Researcher: The target is an HPt domain-containing protein from Croceibacter atlanticus.

Target sequence: MYNLNDIKDIANGDQEFLRTLIKTFIVEVPPDANGLSEAVENGNAALAYQYAHKLKPNLKSFGLNLDFEIGVIENWSERKTEQENAAKASLAISSTIHKVIKSLREDYSL

Starting nanobody: QVQLVESGGGLVQVGGSLRLSCVVSGSISRVLGVGWYRQAPGKRREMVADILAAGVTDYAGSVKGRFTISRDNAKKTSYLQMNNVKPEDTGVYYCRLFSSGSYWGQGTQVTVSS

In silico complex, binder last:
Amino acid sequence: MYNLNDIKDIANGDQEFLRTLIKTFIVEVPPDANGLSEAVENGNAALAYQYAHKLKPNLKSFGLNLDFEIGVIENWSERKTEQENAAKASLAISSTIHKVIKSLREDYSL
Amino acid sequence: QVQLVESGGGLVQVGGSLRLSCVVSGSISRVLGVGWYRQAPGKRREMVADILAAGVTDYAGSVKGRFTISRDNAKKTSYLQMNNVKPEDTGVYYCRLFSSGSYWGQGTQVTVSS
Repeated sequence: MYNLNDIKDIANGDQEFLRTLIKTFIVEVPPDANGLSEAVENGNAALAYQYAHKLKPNLKSFGLNLDFEIGVIENWSERKTEQENAAKASLAISSTIHKVIKSLREDYSL
Repeated sequence: QVQLVESGGGLVQVGGSLRLSCVVSGSISRVLGVGWYRQAPGKRREMVADILAAGVTDYAGSVKGRFTISRDNAKKTSYLQMNNVKPEDTGVYYCRLFSSGSYWGQGTQVTVSS
């Protein structure tokens, strides 16, 4: 569901720093995912792109494998796909984030 | 290059059942979902049901409890099971694939007779 190799490399064996990086993800990612979902629902492709772009580093560094779904959001802002495709991608992003945060809280007692 | 082929349409009596199939062929990247739509004569095409890659389903209110959408990933096929059909279910039924873009089938006619 997630892969912490990049995050563990940053923490470099410091378990308290690793926990801090994970807590930061848990706190900061959900508001951005909510912002993405609202932008897509409201038909605001430019704002959706901004949230997708803001989410991308965290989603990649935690190994969530969401580059395809992020790309669909970006293609919508470039008018290469439709709002309904972006909505499906946004739901996939939000669902994955929710499951990952649940797993991180369990796996790291957060 | 991606093709969607609907089948299973035809004549069905009020209260009867019919199963539509949609076979996807060709090369596609990632599938986000599949939908079924219908168009009655003189009306706009409307959503009937969709199913996301994760298996979550959604239905139009007019078909809830009567129609069921499903997928068989191994066969690259989506199904629309239509039970207890009504005259207002008459129309051309289209499948739609959501990926990086959106793809449509040619449609299959469903006619509900009394």

Every structure and binding outcome here comes from computation, not measurement.

Numbering each chain sequentially, what does the nanobody swap R30K do?

Modeller: It is predicted to be neutral, so the starting design remains the running best. The CDR1 arginine rests against target F68 and forms a salt bridge with E69. Lysine does both and also packs against E69, suggesting that either long, positive side chain suits this spot.

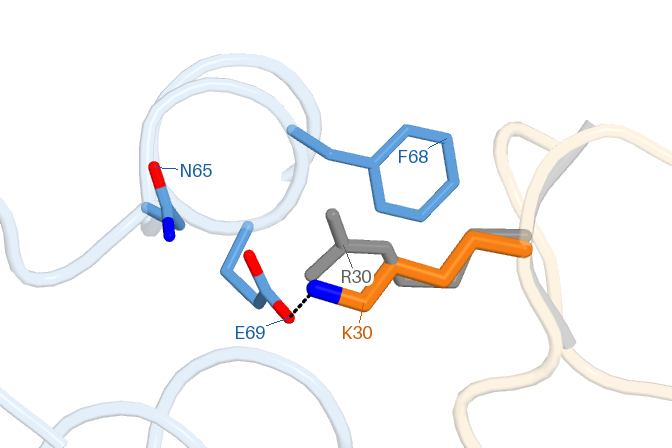
R30K near target N65, F68 and E69, with the old side chain gray, the new one orange and target residues blue. In every panel, a dashed line is a polar contact in that particular model; the text goes by what most predictions agree on, which may be fewer bonds.

Researcher: What about R30I, L52E and F98L together?

Modeller: That variant underperforms badly in silico, with no reliable pose. Isoleucine cannot keep the salt bridge to target E69. L52 in CDR2 lies against target K88 and L91, and F98 in CDR3 against N85 and K88, so a new charge or a lost ring could also matter. The effects can't be separated.

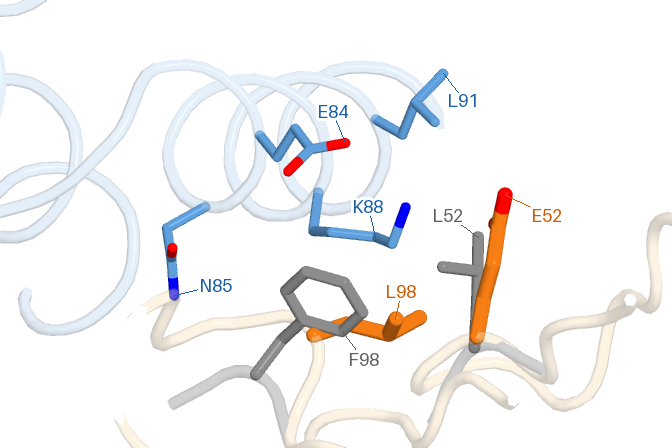
L52E and F98L, overlaid on the earlier pose, with target E84, N85, K88 and L91.

Researcher: And R30L with L32T and S100W?

Modeller: Predicted affinity decreases sharply, and the binder has no dependable placement. Position 30 again loses its charge. Threonine offers less hydrophobic surface than L32, which sits among target F68, V72, K88 and A89. Tryptophan may crowd the space where S100 touches target F68 and makes a backbone hydrogen bond to T81.

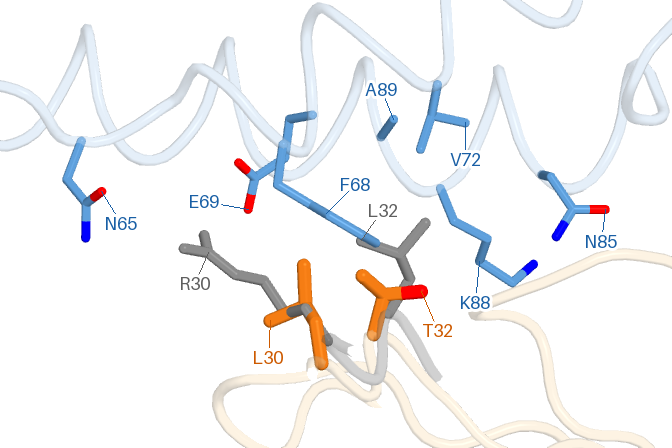
L32T and R30L, superimposed on the earlier pose, with target N65, F68, E69, V72, N85, K88 and A89.

Researcher: How does G101N, in CDR3, fare?

Modeller: It outperforms the starting design in silico and becomes the running best. Glycine and asparagine both make a backbone hydrogen bond to target N85, so that contact doesn't explain the gain. Asparagine adds a polar side chain and restricts the backbone more, which might steady the loop.

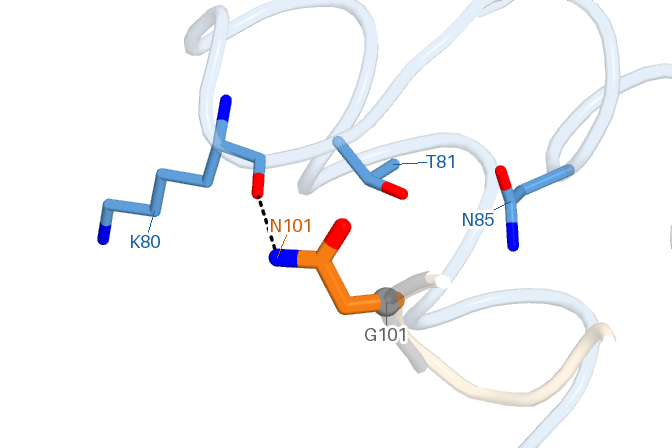
G101N with target K80, T81 and N85.

Researcher: On that background, what do L32I, G33A and L52R do?

Modeller: Together they are predicted to boost binding, and all three carry forward. I32 keeps target F68, K88 and A89 as neighbours, trading V72 for E69. A33 reaches target K88, where glycine had no stable contact. R52 leaves K88 but stays against L91, plausibly through its hydrocarbon stem.

Elsewhere, hydrogen bonds appear from binder Y37 to target E84, from N101 to T81, and from the S100 backbone to N85 in place of T81. Binder S102 loses its hydrogen bond to N85, and R30 stops packing against E69. No single swap can take the credit.

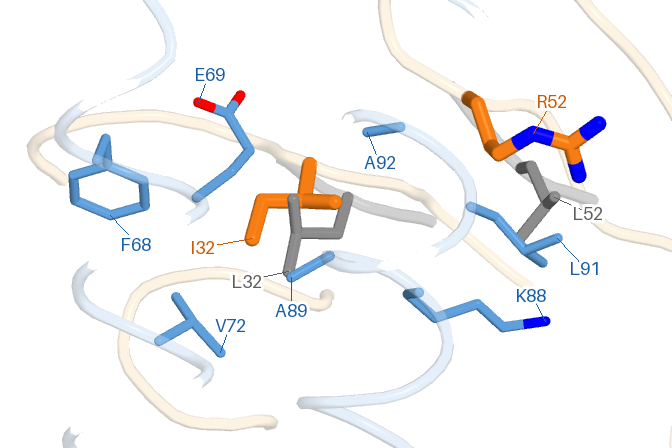
L32I and L52R with target F68, E69, V72, K88, A89, L91 and A92.

Researcher: What happens with A54V in CDR2?

Modeller: It is predicted to diminish binding, so the running best keeps alanine. A54 only grazes target K99, whereas V54 makes a backbone hydrogen bond to it. Binder R30 regains packing against target E69, while N101 loses packing against T81. The branched side chain may shift the binder a little, but these contacts give no clear cause. An added hydrogen bond need not mean a better design.

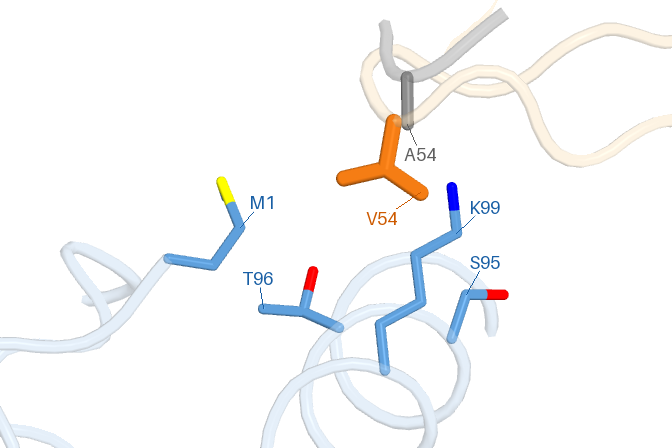
A54V with target M1, S95, T96 and K99.

Researcher: How about S29R, A33K and F98N?

Modeller: The combination is predicted to be very damaging and yields no trustworthy pose. S29 only brushes target F68. A33 sits against target K88, so lysine there could bring both crowding and charge repulsion. Asparagine also removes the ring that F98 lays across target E84, N85 and K88.

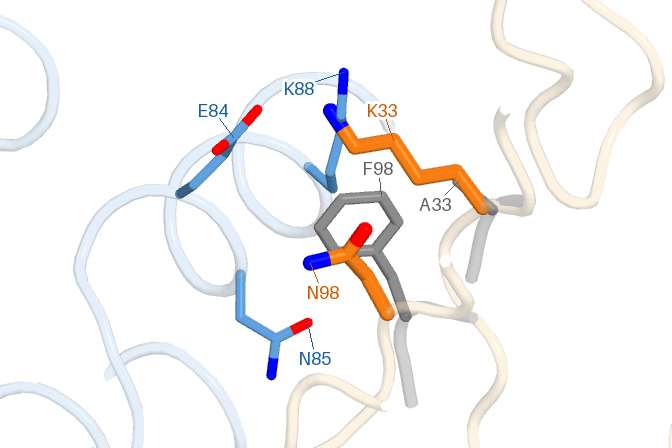
F98N and A33K, placed on the earlier pose, with target E84, N85 and K88.

Researcher: Suppose R30K is combined with A54S and N101R?

Modeller: Predicted affinity increases, making this the running best. K30 keeps the packing on target F68 and the salt bridge to E69, though not arginine's hydrogen bond to the N65 backbone. S54 has no lasting target contact. R101 gives up asparagine's hydrogen bonds to target T81 and the K80 backbone, and merely skims N85. Binder S102 now packs against N85, while A33 eases away from K88.

These mostly lost contacts don't account for the improvement. R30K alone was neutral earlier, but on a different background, so the cause stays open.

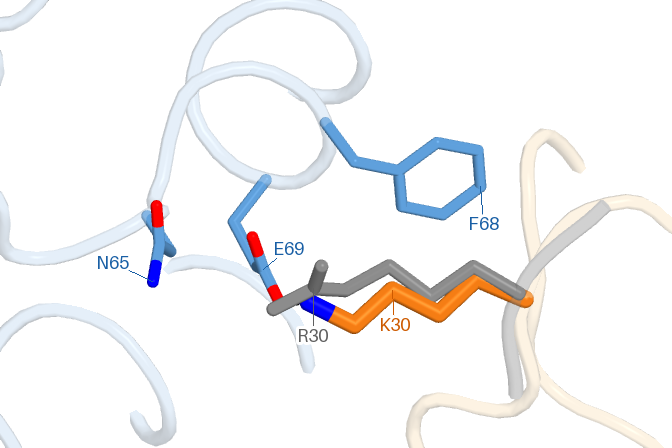
R30K with target N65, F68 and E69.

Researcher: What does K30S do by itself?

Modeller: It is predicted to diminish binding greatly. Serine still touches target F68, but it is short and uncharged, and the salt bridge to E69 disappears. Since arginine and lysine perform alike here, the likely requirement is a positive charge that can reach that glutamate. K30 stays.

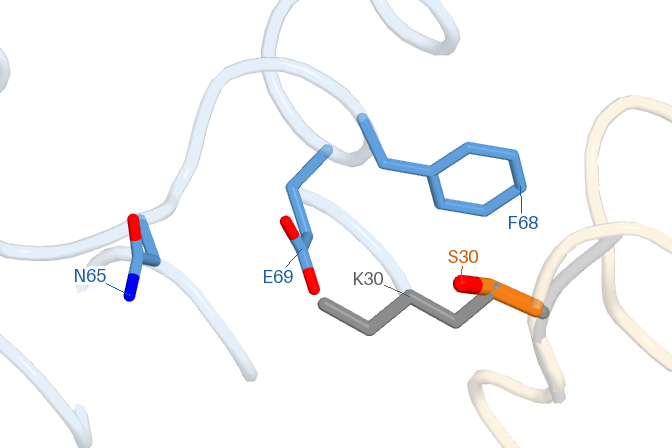
K30S with target N65, F68 and E69.

Researcher: And D50S, F98Y and R101F?

Modeller: They fall far short of the running best in silico, with no credible pose. Serine cannot reproduce the salt bridge from D50 in CDR2 to target K88, which is a plausible cause. But tyrosine also adds a hydroxyl to the ring lying on target E84, N85 and K88, and phenylalanine replaces a charged residue at the fringe near N85.

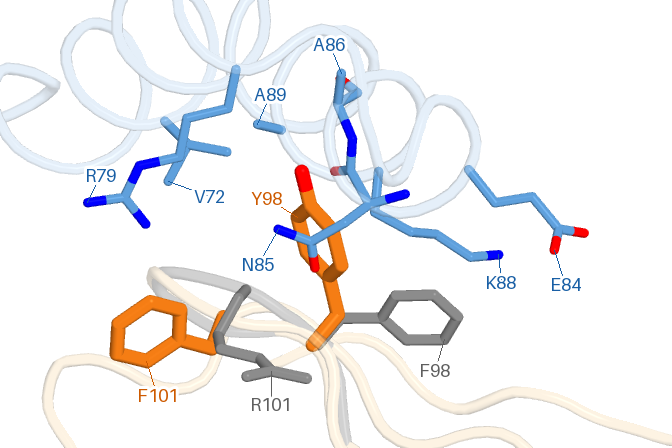
F98Y and R101F, overlaid on the earlier pose, with target V72, R79, E84, N85, A86, K88 and A89.

Researcher: What comes of S29G, A33M and R101W?

Modeller: Predicted affinity drops steeply, and no convincing complex emerges. The original residues only lightly touch the target, at F68, K88 and N85 respectively, so lost contacts explain little. Methionine or tryptophan may be too large, or glycine may loosen CDR1.

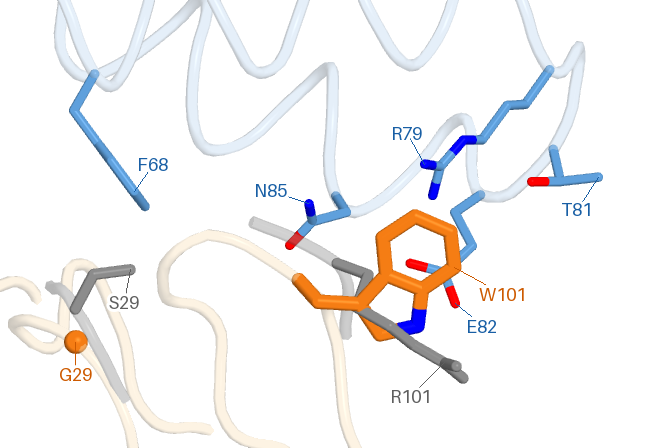
R101W and S29G, superimposed on the earlier pose, with target F68, R79, T81, E82 and N85.

Researcher: How do I32Y, S100A and S102T compare?

Modeller: They are predicted to be strongly damaging, leaving the pose unresolved. I32 fits against target F68, K88 and A89, where a tyrosine ring may not have room. The other swaps are subtler, removing a hydroxyl beside target F68 and adding a methyl beside N85, but neither can be ruled out.

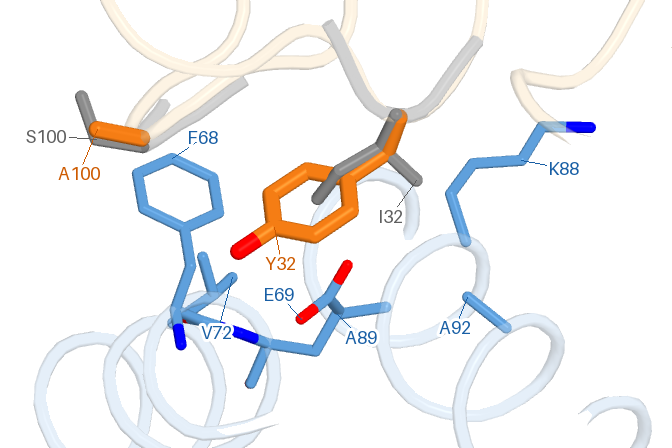
I32Y and S100A, placed on the earlier pose, with target F68, E69, V72, K88, A89 and A92.

Researcher: What about R96T alone, at the base of CDR3?

Modeller: It underperforms by a wide margin in silico. R96 packs against target E84 and forms a salt bridge with it. Threonine makes no consistent target contact, and the binder adopts a different pose. That suggests the arginine's reach and charge help fix the binder's orientation.

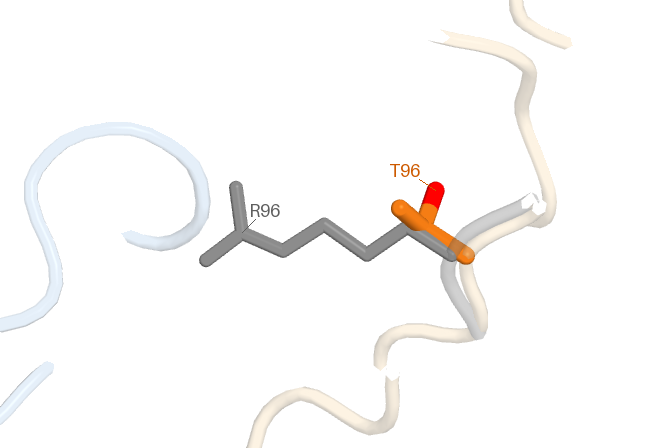
R96T, with the old binder laid onto the new pose and no target residue near enough to draw.

Researcher: And K30E with R96N and F98D?

Modeller: Predicted affinity decreases heavily, with no reliable placement. The swaps remove the positive partners of target E69 and E84, along with the F98 ring. They also put acidic side chains where they would face those same glutamates, so repulsion probably adds to the loss.

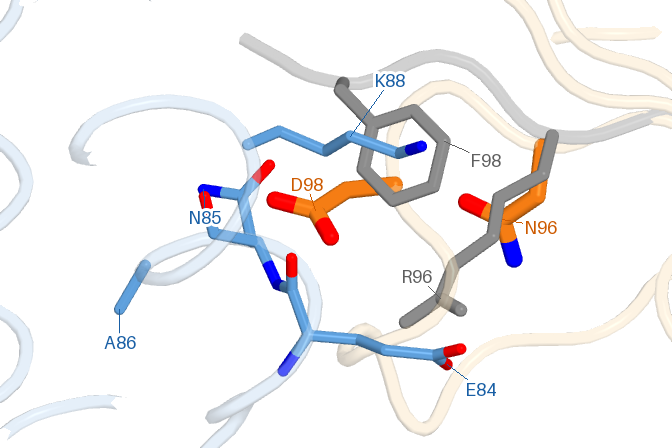
F98D and R96N, overlaid on the earlier pose, with target E84, N85, A86 and K88.

Researcher: What is the effect of V34I, R52L and S100G?

Modeller: They are predicted to be tolerated, with no real gain, so the running best stands. Position 34 has no persistent target contact either way. Leucine at 52 lies against target L91 as arginine does, suggesting that the charge is dispensable. G100 trades packing on target F68 for a backbone hydrogen bond to N85.

Meanwhile, binder S29 settles against target F68, and K30 adds packing on E69 and a hydrogen bond to the N65 backbone. Binder S102 loses its packing on N85. These shifts may roughly cancel.

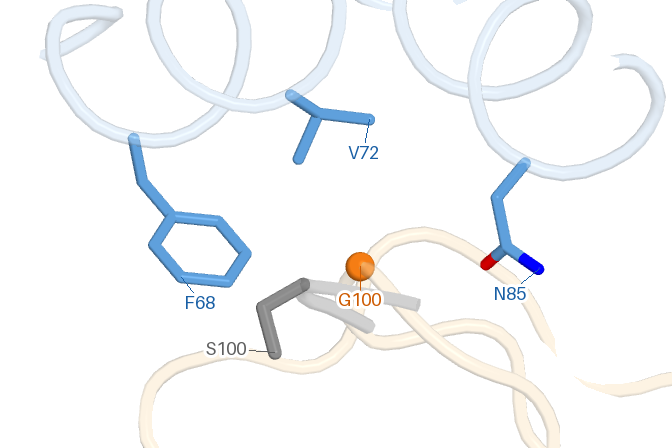
S100G with target F68, V72 and N85.

Researcher: How does a variant with S29L, D50F and F98V do?

Modeller: It is predicted to diminish binding severely, and no dependable pose is found. Leucine adds bulk at the edge near target F68, phenylalanine removes the acidic partner of K88, and valine offers less surface than F98 to E84, N85 and K88. Any of these could contribute.

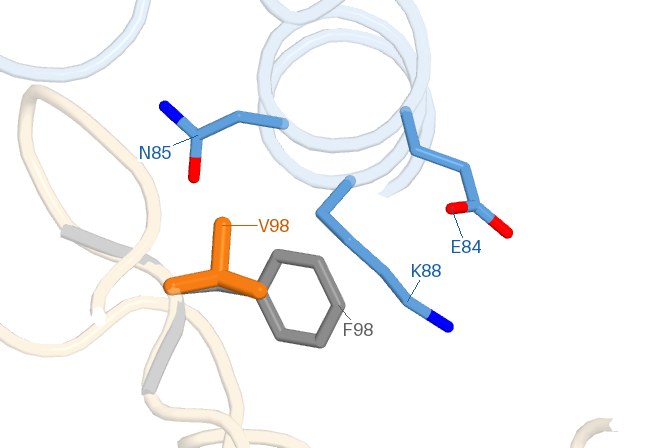
F98V, superimposed on the earlier pose, with target E84, N85 and K88.

Researcher: Which design is best overall?

Modeller: The one completed by R30K, A54S and N101R. Relative to the start it carries R30K, L32I, G33A, L52R, A54S and G101R. It far outperforms the starting design in silico, and its interface is predicted with confidence.

Final sequence: QVQLVESGGGLVQVGGSLRLSCVVSGSISKVIAVGWYRQAPGKRREMVADIRASGVTDYAGSVKGRFTISRDNAKKTSYLQMNNVKPEDTGVYYCRLFSSRSYWGQGTQVTVSS

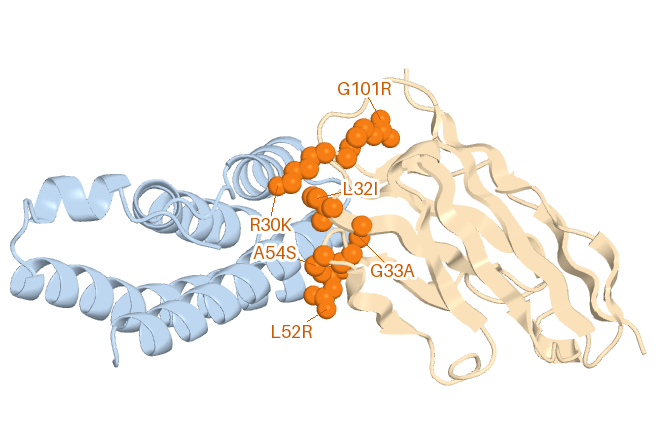
The whole final complex, with the target pale blue, the binder pale orange and side chains that differ from the start as orange spheres.

Researcher: What does this target want from a binder?

Modeller: The predictions favor charges matched to its helical face, around a compact hydrophobic contact. The clearest evidence, from single swaps, supports lysine or arginine at binder position 30 for target E69, and arginine at 96 for target E84.

They also favor leucine or isoleucine at 32 against target F68, K88 and A89, aspartate at 50 to pair with K88, and phenylalanine at 98 across E84, N85 and K88. This is less certain, because those positions only changed alongside others. Leucine or arginine at 52 can cover target L91, while small binder residues at 99, 100 and 102 keep CDR3 close to target N85 and F68.

The predictions argue against short, uncharged residues at 30 or 96, and against valine at 54. More tentatively, they disfavor acids facing the target's glutamates, replacing D50 or F98, large side chains at 33, and aromatic rings at 32, 100 or 101.